Biochemist: The target is an ABM domain-containing protein from Basidiomycota, possibly just one domain of it, and the binder is an antibody Fv.

Target sequence: MVYTIIVHLKAKDLDSAEKIAWKLVDAATVYRKDKEQLGWLVHRDPKDPLKFAIVERFVNEASQKYHLENPYWLTFDPYVIPLLDGPMDLTRWEELPVPEPNQDSFEAGQKAQ

Starting design: VH: EVQLQQSGPELVQPGASVKISCKTSGYPFINLAIHWVKQSHGKSLEWIGGISVSRGVISYKQSFKDKATLTVDKSSSTAYMELNSLTSEDSAVYYCATQVFAYWGQGTLVTVSA VL: DILLTQSPAILSVSPGERVSFSCRASQSVKRRLHWFQQRINGSPRLLIEYATWSMSGIPSRFSGSGSGTDFTLTINSVESEDIADYYCQQIYSDVKTFGSGTKLEIK

Backbone model:
Amino acid sequence: MVYTIIVHLKAKDLDSAEKIAWKLVDAATVYRKDKEQLGWLVHRDPKDPLKFAIVERFVNEASQKYHLENPYWLTFDPYVIPLLDGPMDLTRWEELPVPEPNQDSFEAGQKAQ
Amino acid sequence: EVQLQQSGPELVQPGASVKISCKTSGYPFINLAIHWVKQSHGKSLEWIGGISVSRGVISYKQSFKDKATLTVDKSSSTAYMELNSLTSEDSAVYYCATQVFAYWGQGTLVTVSA
Amino acid sequence: DILLTQSPAILSVSPGERVSFSCRASQSVKRRLHWFQQRINGSPRLLIEYATWSMSGIPSRFSGSGSGTDFTLTINSVESEDIADYYCQQIYSDVKTFGSGTKLEIK
């Protein structure tokens, strides 16, 4: 079962937000290569420039251990946390299975990529 | 503001071990990663390794994997580096640093007597 | 390990002059390059993070530039308090490395 973590962050101010935005992109280039990582996606709120979200998808709940062992963390959380207005808001999900589009659901389906 | 206070100078014999402390204050210890850096007299800085307090992630430079051991004590907000099997090559000032090298301890002089 | 080559080893300048410190990496470190000042008997002090971002409280006369393999720290008007050793550091790889340093002297 694909396991998803959604993290919400809020920067202290606009200068901090710029640093967070850059650091989130930098982290994504590293963490997307973690073993059993299905996606490490970073987002900025289109209406509030201080707000960000991370969507982290793993093969299963146990797959997180490879992400948690990545030495990049030594320069990630210690950099980001001081720039935040309050703690990160982290929630955990199991991804509901959606059938592949062009094998069994042609009328409801999306185009193939 | 995080502050880092290191233990005092050490004069030790070859073959001995030393354990350097780095006590933190002014910021939640659980949010820190502590890095250790060696500076031999008149020479550049050399990264030894780093340890995360919350996750327990430890990373070492390969040349220090058998020389240094990094630990933390959450109850005292203190990080430690133990150096074993000391030789004259280990004589140096050792620093702890945190928040991605934004804050540094005052340094600890280790002198290994001949 | 990523080698950082700093040049020159010694810079000797008069007060008020513009000075530049060079750091060259053996491979691209993107922007993951820091600059430090170390005064005699002092701990390293982070001046510039991620190649170009000055730390809070650093005088505006200090600036960083570059990306990839070639980086520069500049002091646009040197003051006597700037007498120190200057180091670059990369944090691109898991193993962090420092350059050999450049000593700044004031005539």
């Amino acid at each position: 079962m694909v396991y998803t973590i959604i993290v919400h962050l809020k920067a202290k101010d606009l200068d901090s937000a710029e640093k967070i935005a850059w650091k989130l992109v930098d982290a994504a280039t590293v963490y997307r290569k973690d073993k059993e990582q299905l996606g490490w996606l970073v987002h900025r709120d289109p209406k509030d420039p201080l707000k960000f979200a991370i969507v982290e998808r793993f093969v299963n709940e146990a797959s997180q251990k490879y992400h948690l062992e990545n030495p990049y963390w030594l320069t990630f959380d210690p950099y980001v946390i001081p720039l935040l207005d309050g703690p990160m808001d982290l929630t955990r999900w199991e991804e509901l299975p959606v059938p592949e589009p062009n094998q069994d659901s042609f009328e409801a389906g999306q185009k193939a990529q | 503001e995080v502050q880092l206070q290191q233990s005092g100078p050490e004069l030790v014999q070859p073959g001995a071990s030393v354990k350097i402390s780095c006590k933190t204050s002014g910021y939640p210890f659980i949010n820190l990663a502590i890095h250790w850096v060696k500076q031999s007299h008149g020479k550049s800085l050399e990264w030894i390794g780093g340890i995360s307090v919350s996750r327990g992630v430890i990373s070492y430079k390969q040349s220090f994997k058998d020389k240094a051991t990094l630990t933390v004590d959450k109850s005292s907000s203190t990080a430690y580096m133990e150096l074993n099997s000391l030789t004259s090559e280990d004589s140096a000032v050792y620093y702890c640093a945190t928040q991605v090298f934004a804050y540094w301890g005052q340094g600890t002089l280790v002198t290994v007597s001949a | 390990d990523i080698l950082l080559t700093q040049s020159p080893a010694i810079l000797s300048v008069s007060p008020g002059e513009r000075v530049s410190f060079s750091c060259r990496a053996s491979q691209s470190v993107k922007r993951r390059l820091h600059w430090f000042q170390q005064r005699i008997n002092g701990s390293p002090r982070l001046l510039i993070e991620y190649a170009t971002w000055s730390m809070s409280g650093i005088p505006s006369r200090f600036s960083g530039s570059g990306s990839g393999t070639d980086f520069t720290l500049t002091i646009n008007s040197v003051e006597s308090e700037d007498i120190a050793d200057y180091y670059c550091q990369q944090i691109y790889s898991d193993v962090k490395t420092f350059g050999s340093g450049t000593k700044l002297e004031i005539k």

Where does the antibody sit?

Structural biologist: On a mostly helical site. One stretch of the target, from Glu18 to Val30, faces VL, while another, from Leu68 to Pro82, meets both VH and VL. Numbering is sequential along each chain, not by an antibody scheme. Every structure and effect here is a computed prediction, plausible but unverified.

Biochemist: Call the best design so far the reference, beginning with the start. What is predicted for VH Ser52→Asp + VH Ser59→Asn + VL Tyr50→Trp + VL Asp94→Ser?

Structural biologist: Decline, and a large one. In the reference, VH Ser52 lies against target Trp73, VH Ser59 grazes Pro71 and Leu74, and VL Asp94 rests on Pro71. VL Tyr50 contacts Trp22 and Tyr79 and hydrogen-bonds to Lys23. The mutant has no reliable placement on the target, so I cannot single out a cause.

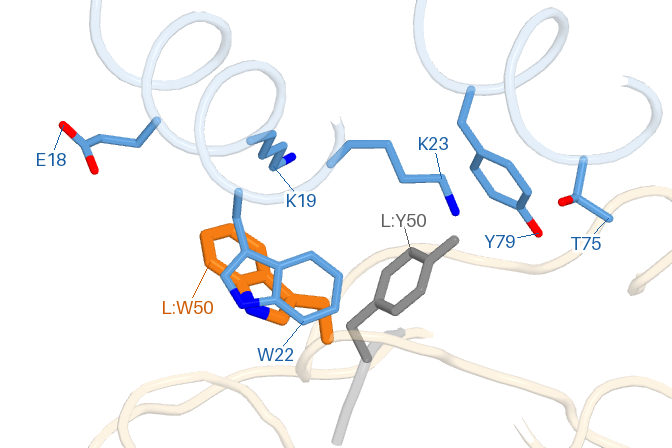
VL Tyr50→Trp near target Trp22, Lys23 and Tyr79, with the old side chain gray, the new one orange and target residues blue. Only one of the repeated predictions is pictured each time, with dashes for its possible hydrogen bonds; a bond that most other predictions lack is treated as absent in the text.

Biochemist: How does VL Lys30→Arg bind compared with the reference?

Structural biologist: About equally in the prediction. Either side chain at this CDR-L1 position only brushes target Thr29, and the positive charge is kept.

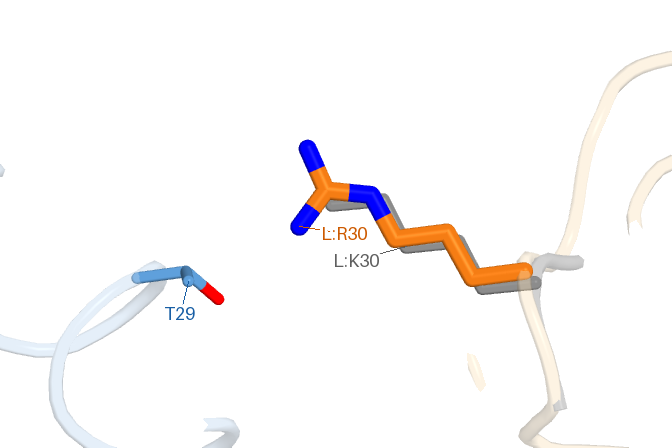
VL Lys30→Arg beside target Thr29.

Biochemist: Does VL Arg31→Lys favour or disfavour binding?

Structural biologist: Neither, as modelled. This CDR-L1 arginine lies against target Trp22, which lysine scarcely reaches. Meanwhile VL Trp53 picks up contact with target Glu18, perhaps offsetting the loss. The starting design remains the reference.

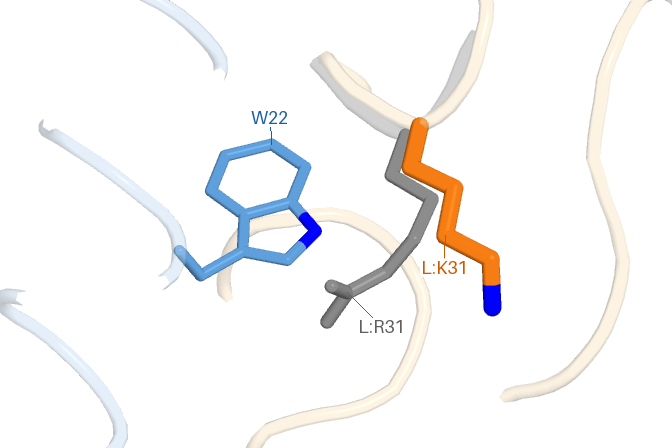
VL Arg31→Lys beside target Trp22.

Biochemist: Does VH Asn31→Asp show enhanced affinity?

Structural biologist: Yes, predicted affinity is enhanced, and this becomes the reference. Both residues sit in CDR-H1 against target Ile81, and VH Ser52 actually loses its contact with Trp73. Aspartate adds a negative charge with little change of shape, but the contacts do not explain the gain.

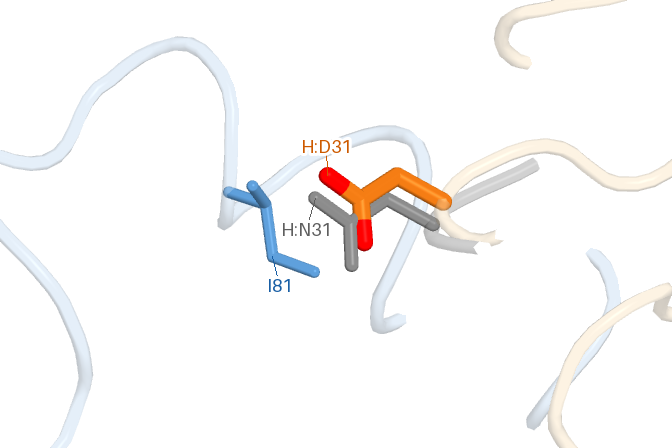
VH Asn31→Asp beside target Ile81.

Biochemist: Give me a verdict on VH Ser54→Arg.

Structural biologist: Improvement, in the prediction, so it is carried forward with VH Asp31. Neither side chain at this CDR-H2 position holds a lasting contact with the target. A longer-range attraction to acidic target residues such as Asp77 is conceivable, but that is only an inference.

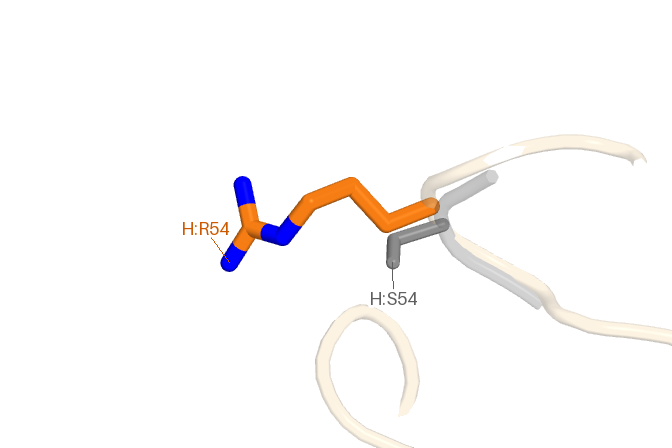
VH Ser54→Arg, with no target residue close enough to be drawn.

Biochemist: How does VL Ser54→Leu compare with that reference?

Structural biologist: It is expected to bind much as the reference does, and is not kept. Neither residue at this CDR-L2 position settles against the target, so leucine's hydrophobic surface presumably has nothing to cover. Elsewhere, VH Val100 loses contact with target Pro78 at no apparent cost.

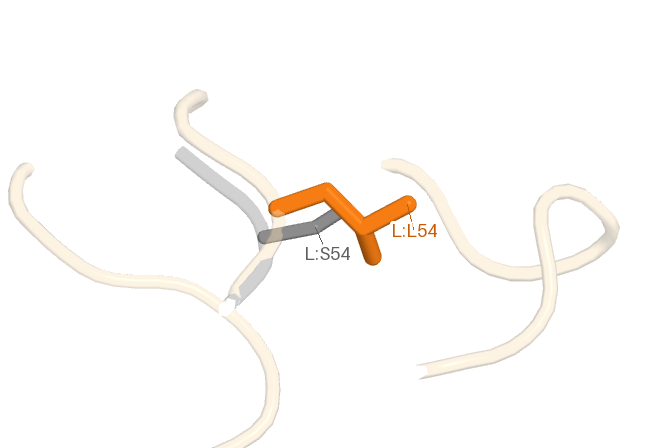
VL Ser54→Leu, with no target residue close enough to be drawn.

Biochemist: What does VH Val100→Glu do for binding?

Structural biologist: It strongly disfavours predicted binding. This CDR-H3 valine nestles against target Thr75, Pro78 and Tyr79. Glutamate still touches Thr75 and Tyr79, and even hydrogen-bonds to Thr75, but loses Pro78, while VL Ile91 comes away from Thr75. The spot probably suits a compact nonpolar group, and a hydrogen bond may not repay the cost of stripping water from a carboxylate.

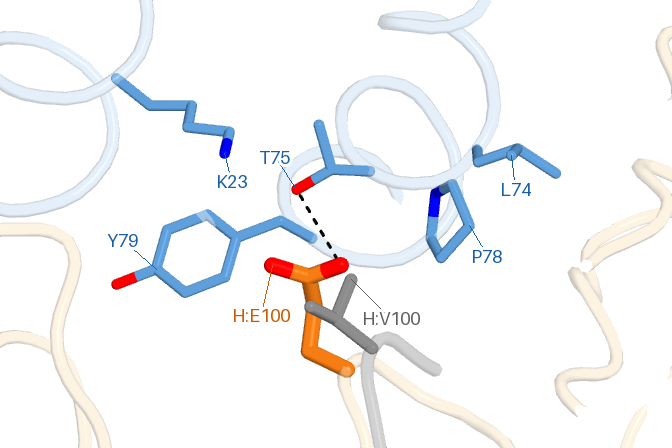
VH Val100→Glu among target Leu74, Thr75, Pro78 and Tyr79.

Biochemist: Is affinity enhanced by VL Trp53→Phe?

Structural biologist: No, the computed affinity is greatly diminished. Both rings, in CDR-L2, lie against target Lys19 and Trp22, and VL Tyr50 even gains packing against Lys23. The contact partners alone do not account for the drop. My inference is that the broader indole covers the lysine chain and the target's tryptophan more fully than a phenyl ring can.

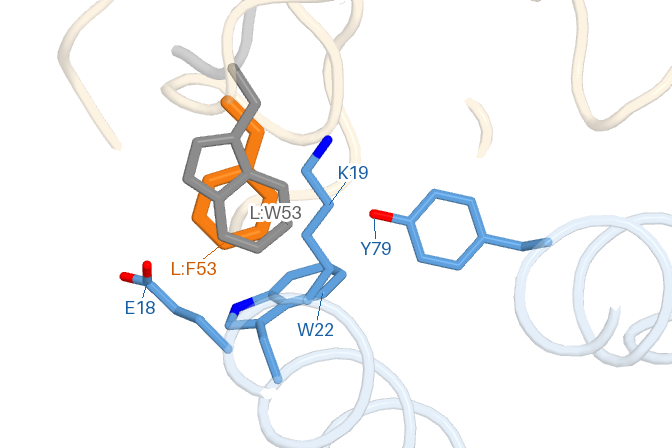
VL Trp53→Phe near target Glu18, Lys19, Trp22 and Tyr79.

Biochemist: What is the forecast for VH Ala33→Thr + VH Arg55→Glu + VL Lys30→His + VL Glu49→Asp?

Structural biologist: Decline, a steep one, with no dependable modelled complex. In the reference, VH Ala33 touches target Leu74, and VL Lys30 grazes Thr29. VH Arg55 lies on Trp73 and forms a salt bridge with Asp77. VL Glu49, a framework residue, pairs with Lys19 and both touches and hydrogen-bonds to Tyr79. Reversing the arginine's charge could repel Asp77, and shortening the glutamate could put its partners out of reach, but neither mutation is isolated.

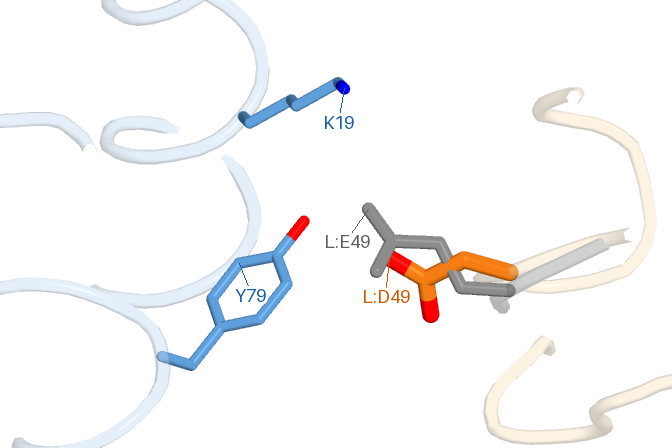
VL Glu49→Asp near target Lys19 and Tyr79, with the variant laid onto the earlier design's pose.

Biochemist: How does VL Tyr50→Val bind relative to the reference?

Structural biologist: About as well, by prediction, so tyrosine stays. Valine in this CDR-L2 position keeps the contact with target Trp22 but gives up Tyr79 and the hydrogen bond to Lys23. VL Ile91 also leaves Thr75. The tyrosine's extra interactions apparently add little net benefit, however convincing they look.

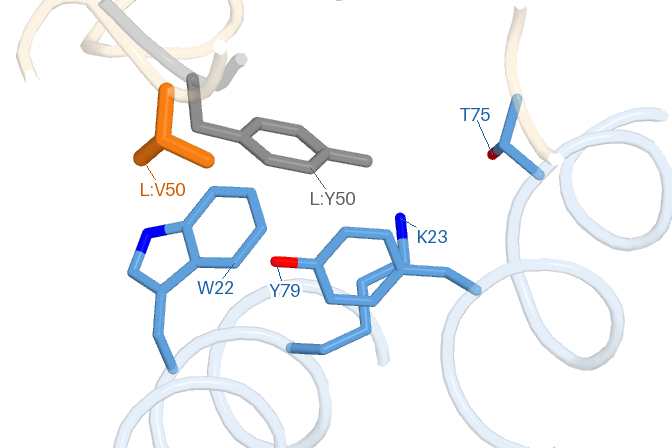
VL Tyr50→Val near target Trp22, Lys23, Thr75 and Tyr79.

Biochemist: Does VH Asp31→Asn + VH Arg54→Ser + VH Gln99→Gly + VL Lys96→Phe favour or disfavour binding?

Structural biologist: It is predicted to do neither, and the reference stands. VH Asn31 still touches target Ile81, VH Ser54 just reaches Asp77, and VH Gly99 loses glutamine's faint contact with Pro78 and Pro82. In CDR-L3, VL Phe96 sits against Thr75, which lysine only skimmed. Since both earlier gains are reversed here, the other mutations may compensate, though I cannot apportion the effect.

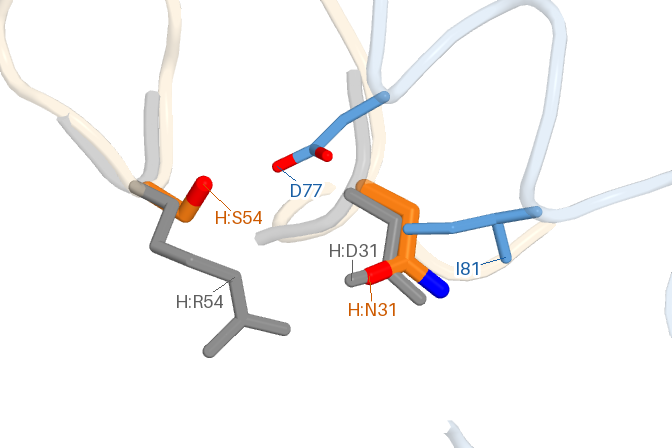
VH Asp31→Asn and VH Arg54→Ser near target Asp77 and Ile81.

Biochemist: Does VH Ile51→Phe enhance affinity?

Structural biologist: No, modelled affinity is comparable, and isoleucine stays. Both residues at this CDR-H2 position make only glancing contact with target Leu74, so the ring brings no new packing to the interface.

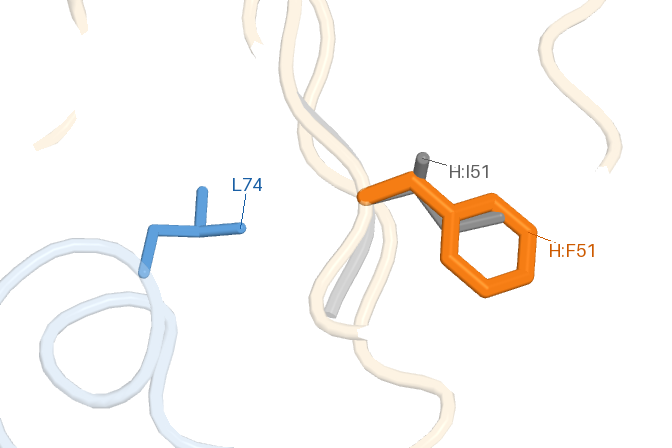
VH Ile51→Phe near target Leu74.

Biochemist: Sum up VH Val100→Tyr.

Structural biologist: Decline, predicted to be severe. Valine's fit against target Thr75, Pro78 and Tyr79 gives way to a design with no trustworthy pose. Tyrosine may simply be too bulky. Like glutamate, it is longer and more polar than valine, which again suggests a snug nonpolar space.

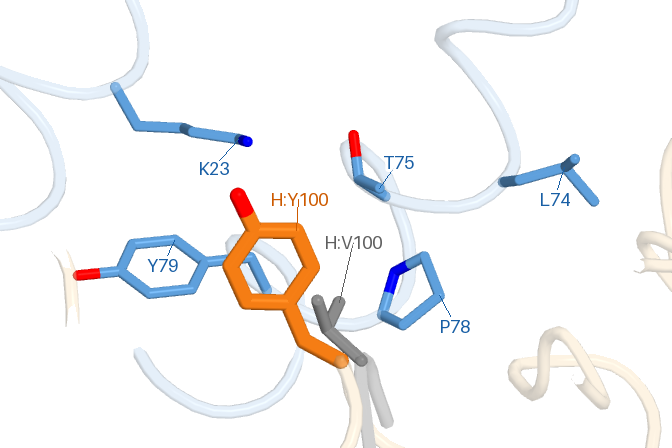
VH Val100→Tyr among target Leu74, Thr75, Pro78 and Tyr79.

Biochemist: How does VH Gly50→Ser + VL Lys30→Arg + VL Val95→Ser + VL Lys96→Phe compare with the reference?

Structural biologist: It is predicted to bind more tightly and becomes the reference. VH Ser50, in CDR-H2, meets target Leu74, which glycine hardly reached. VL Phe96 covers Leu74 and Thr75, a plausible home for a nonpolar ring in place of a charge. VL Arg30 now rests on Thr29 and hydrogen-bonds to it, while position 95 stays clear of the target.

VL Ser93 also gains contact with target Tyr72. In exchange, VH His35 leaves Leu74, VL Ile91 leaves Thr75, and VL Arg32 loses its packing on Asp26 but keeps the salt bridge. Credit belongs to the set, especially as VL Arg30 alone made no difference earlier.

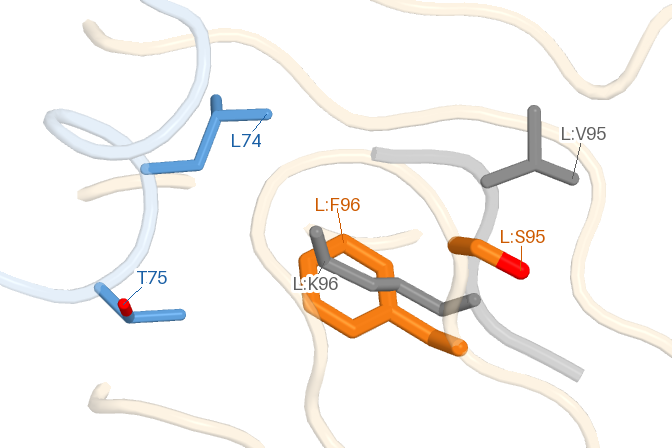
VL Lys96→Phe and VL Val95→Ser near target Leu74 and Thr75.

Biochemist: Does VL Arg30→Leu help or hinder binding?

Structural biologist: Neither, in the prediction, so arginine is retained. Leucine gives up the packing and hydrogen bond with target Thr29 and merely brushes Asp26, and VL Ser93 loses Tyr72. That suggests the bond to Thr29 is not essential to the preceding gain.

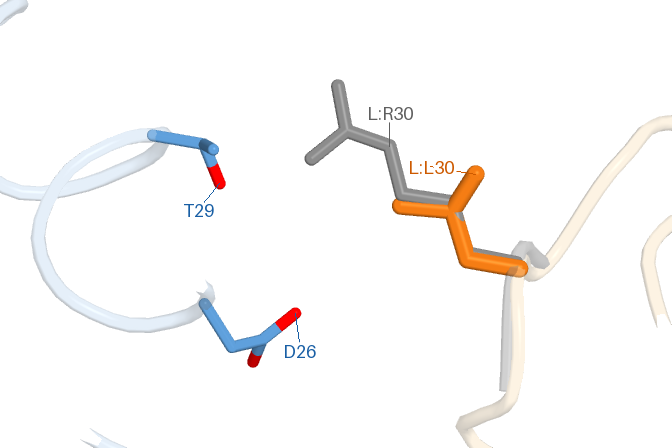
VL Arg30→Leu near target Asp26 and Thr29.

Biochemist: Is affinity enhanced with VH Arg55→Gly + VH Val100→Tyr + VL Arg32→Trp + VL Asp94→Leu?

Structural biologist: No, it is expected to be sharply diminished, and no credible pose emerges. The mutations remove VH Arg55, which engages target Trp73 and Asp77, and VL Arg32, which pairs with Asp26 and hydrogen-bonds to Thr29. They also replace VL Asp94 against Pro71 and VH Val100 against Thr75 and Tyr79. VH Tyr100 was very damaging alone and could suffice, so this says little about the others.

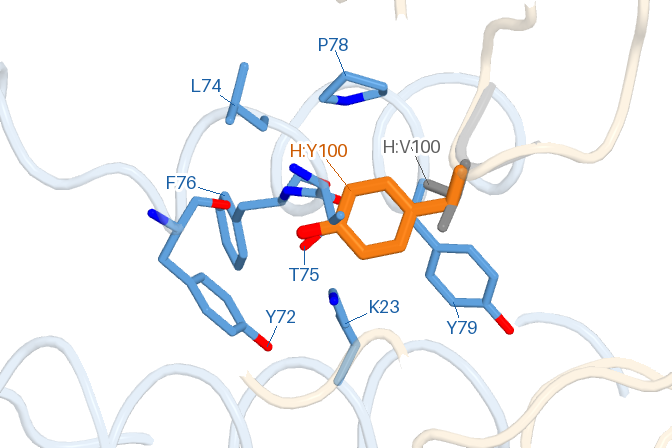
VH Val100→Tyr near target Leu74, Thr75, Pro78 and Tyr79, with the variant laid onto the earlier design's pose.

Biochemist: Which design is best overall?

Structural biologist: The one carrying VH Asn31→Asp + VH Gly50→Ser + VH Ser54→Arg + VL Lys30→Arg + VL Val95→Ser + VL Lys96→Phe. Its predicted binding is far better than the start's, and its interface is modelled with confidence.

Final design: VH: EVQLQQSGPELVQPGASVKISCKTSGYPFIDLAIHWVKQSHGKSLEWIGSISVRRGVISYKQSFKDKATLTVDKSSSTAYMELNSLTSEDSAVYYCATQVFAYWGQGTLVTVSA VL: DILLTQSPAILSVSPGERVSFSCRASQSVRRRLHWFQQRINGSPRLLIEYATWSMSGIPSRFSGSGSGTDFTLTINSVESEDIADYYCQQIYSDSFTFGSGTKLEIK

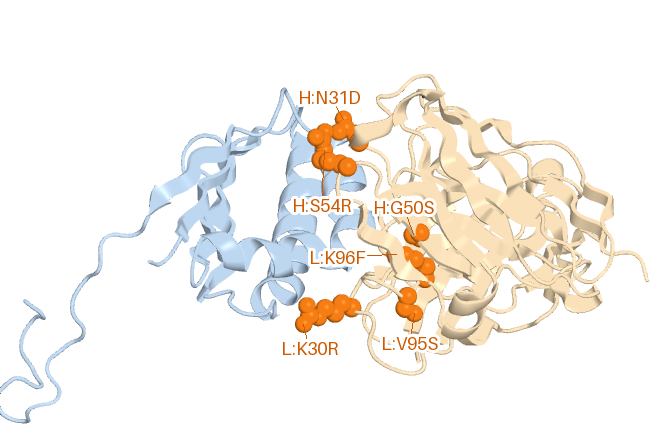
The whole final complex, with the target pale blue, the binder pale orange and side chains that differ from the start as orange spheres.

Biochemist: So what does this target want from a binder?

Structural biologist: The predictions most clearly favour a compact nonpolar valine at VH 100, against target Thr75 and Tyr79, and a broad tryptophan at VL 53, against Lys19 and Trp22. They also favour VH Asp31 and VH Arg54, for reasons the contacts leave open. Covering target Leu74 and Thr75 with a small VH Ser50 and an aromatic VL Phe96 looks useful, though it is supported only as part of a set.

Complementary charges surround these contacts: VL Glu49 with target Lys19, VL Arg32 with Asp26, and VH Arg55 with Asp77. Keeping them is prudent, although none is mutated alone. VL positions 30, 31, 50 and 54 and VH 51 tolerate the single mutations tried. What the predictions argue against is charge or bulk at VH 100, a smaller ring at VL 53, and replacing several contacting residues at once when salt-bridge or hydrogen-bond partners are among them.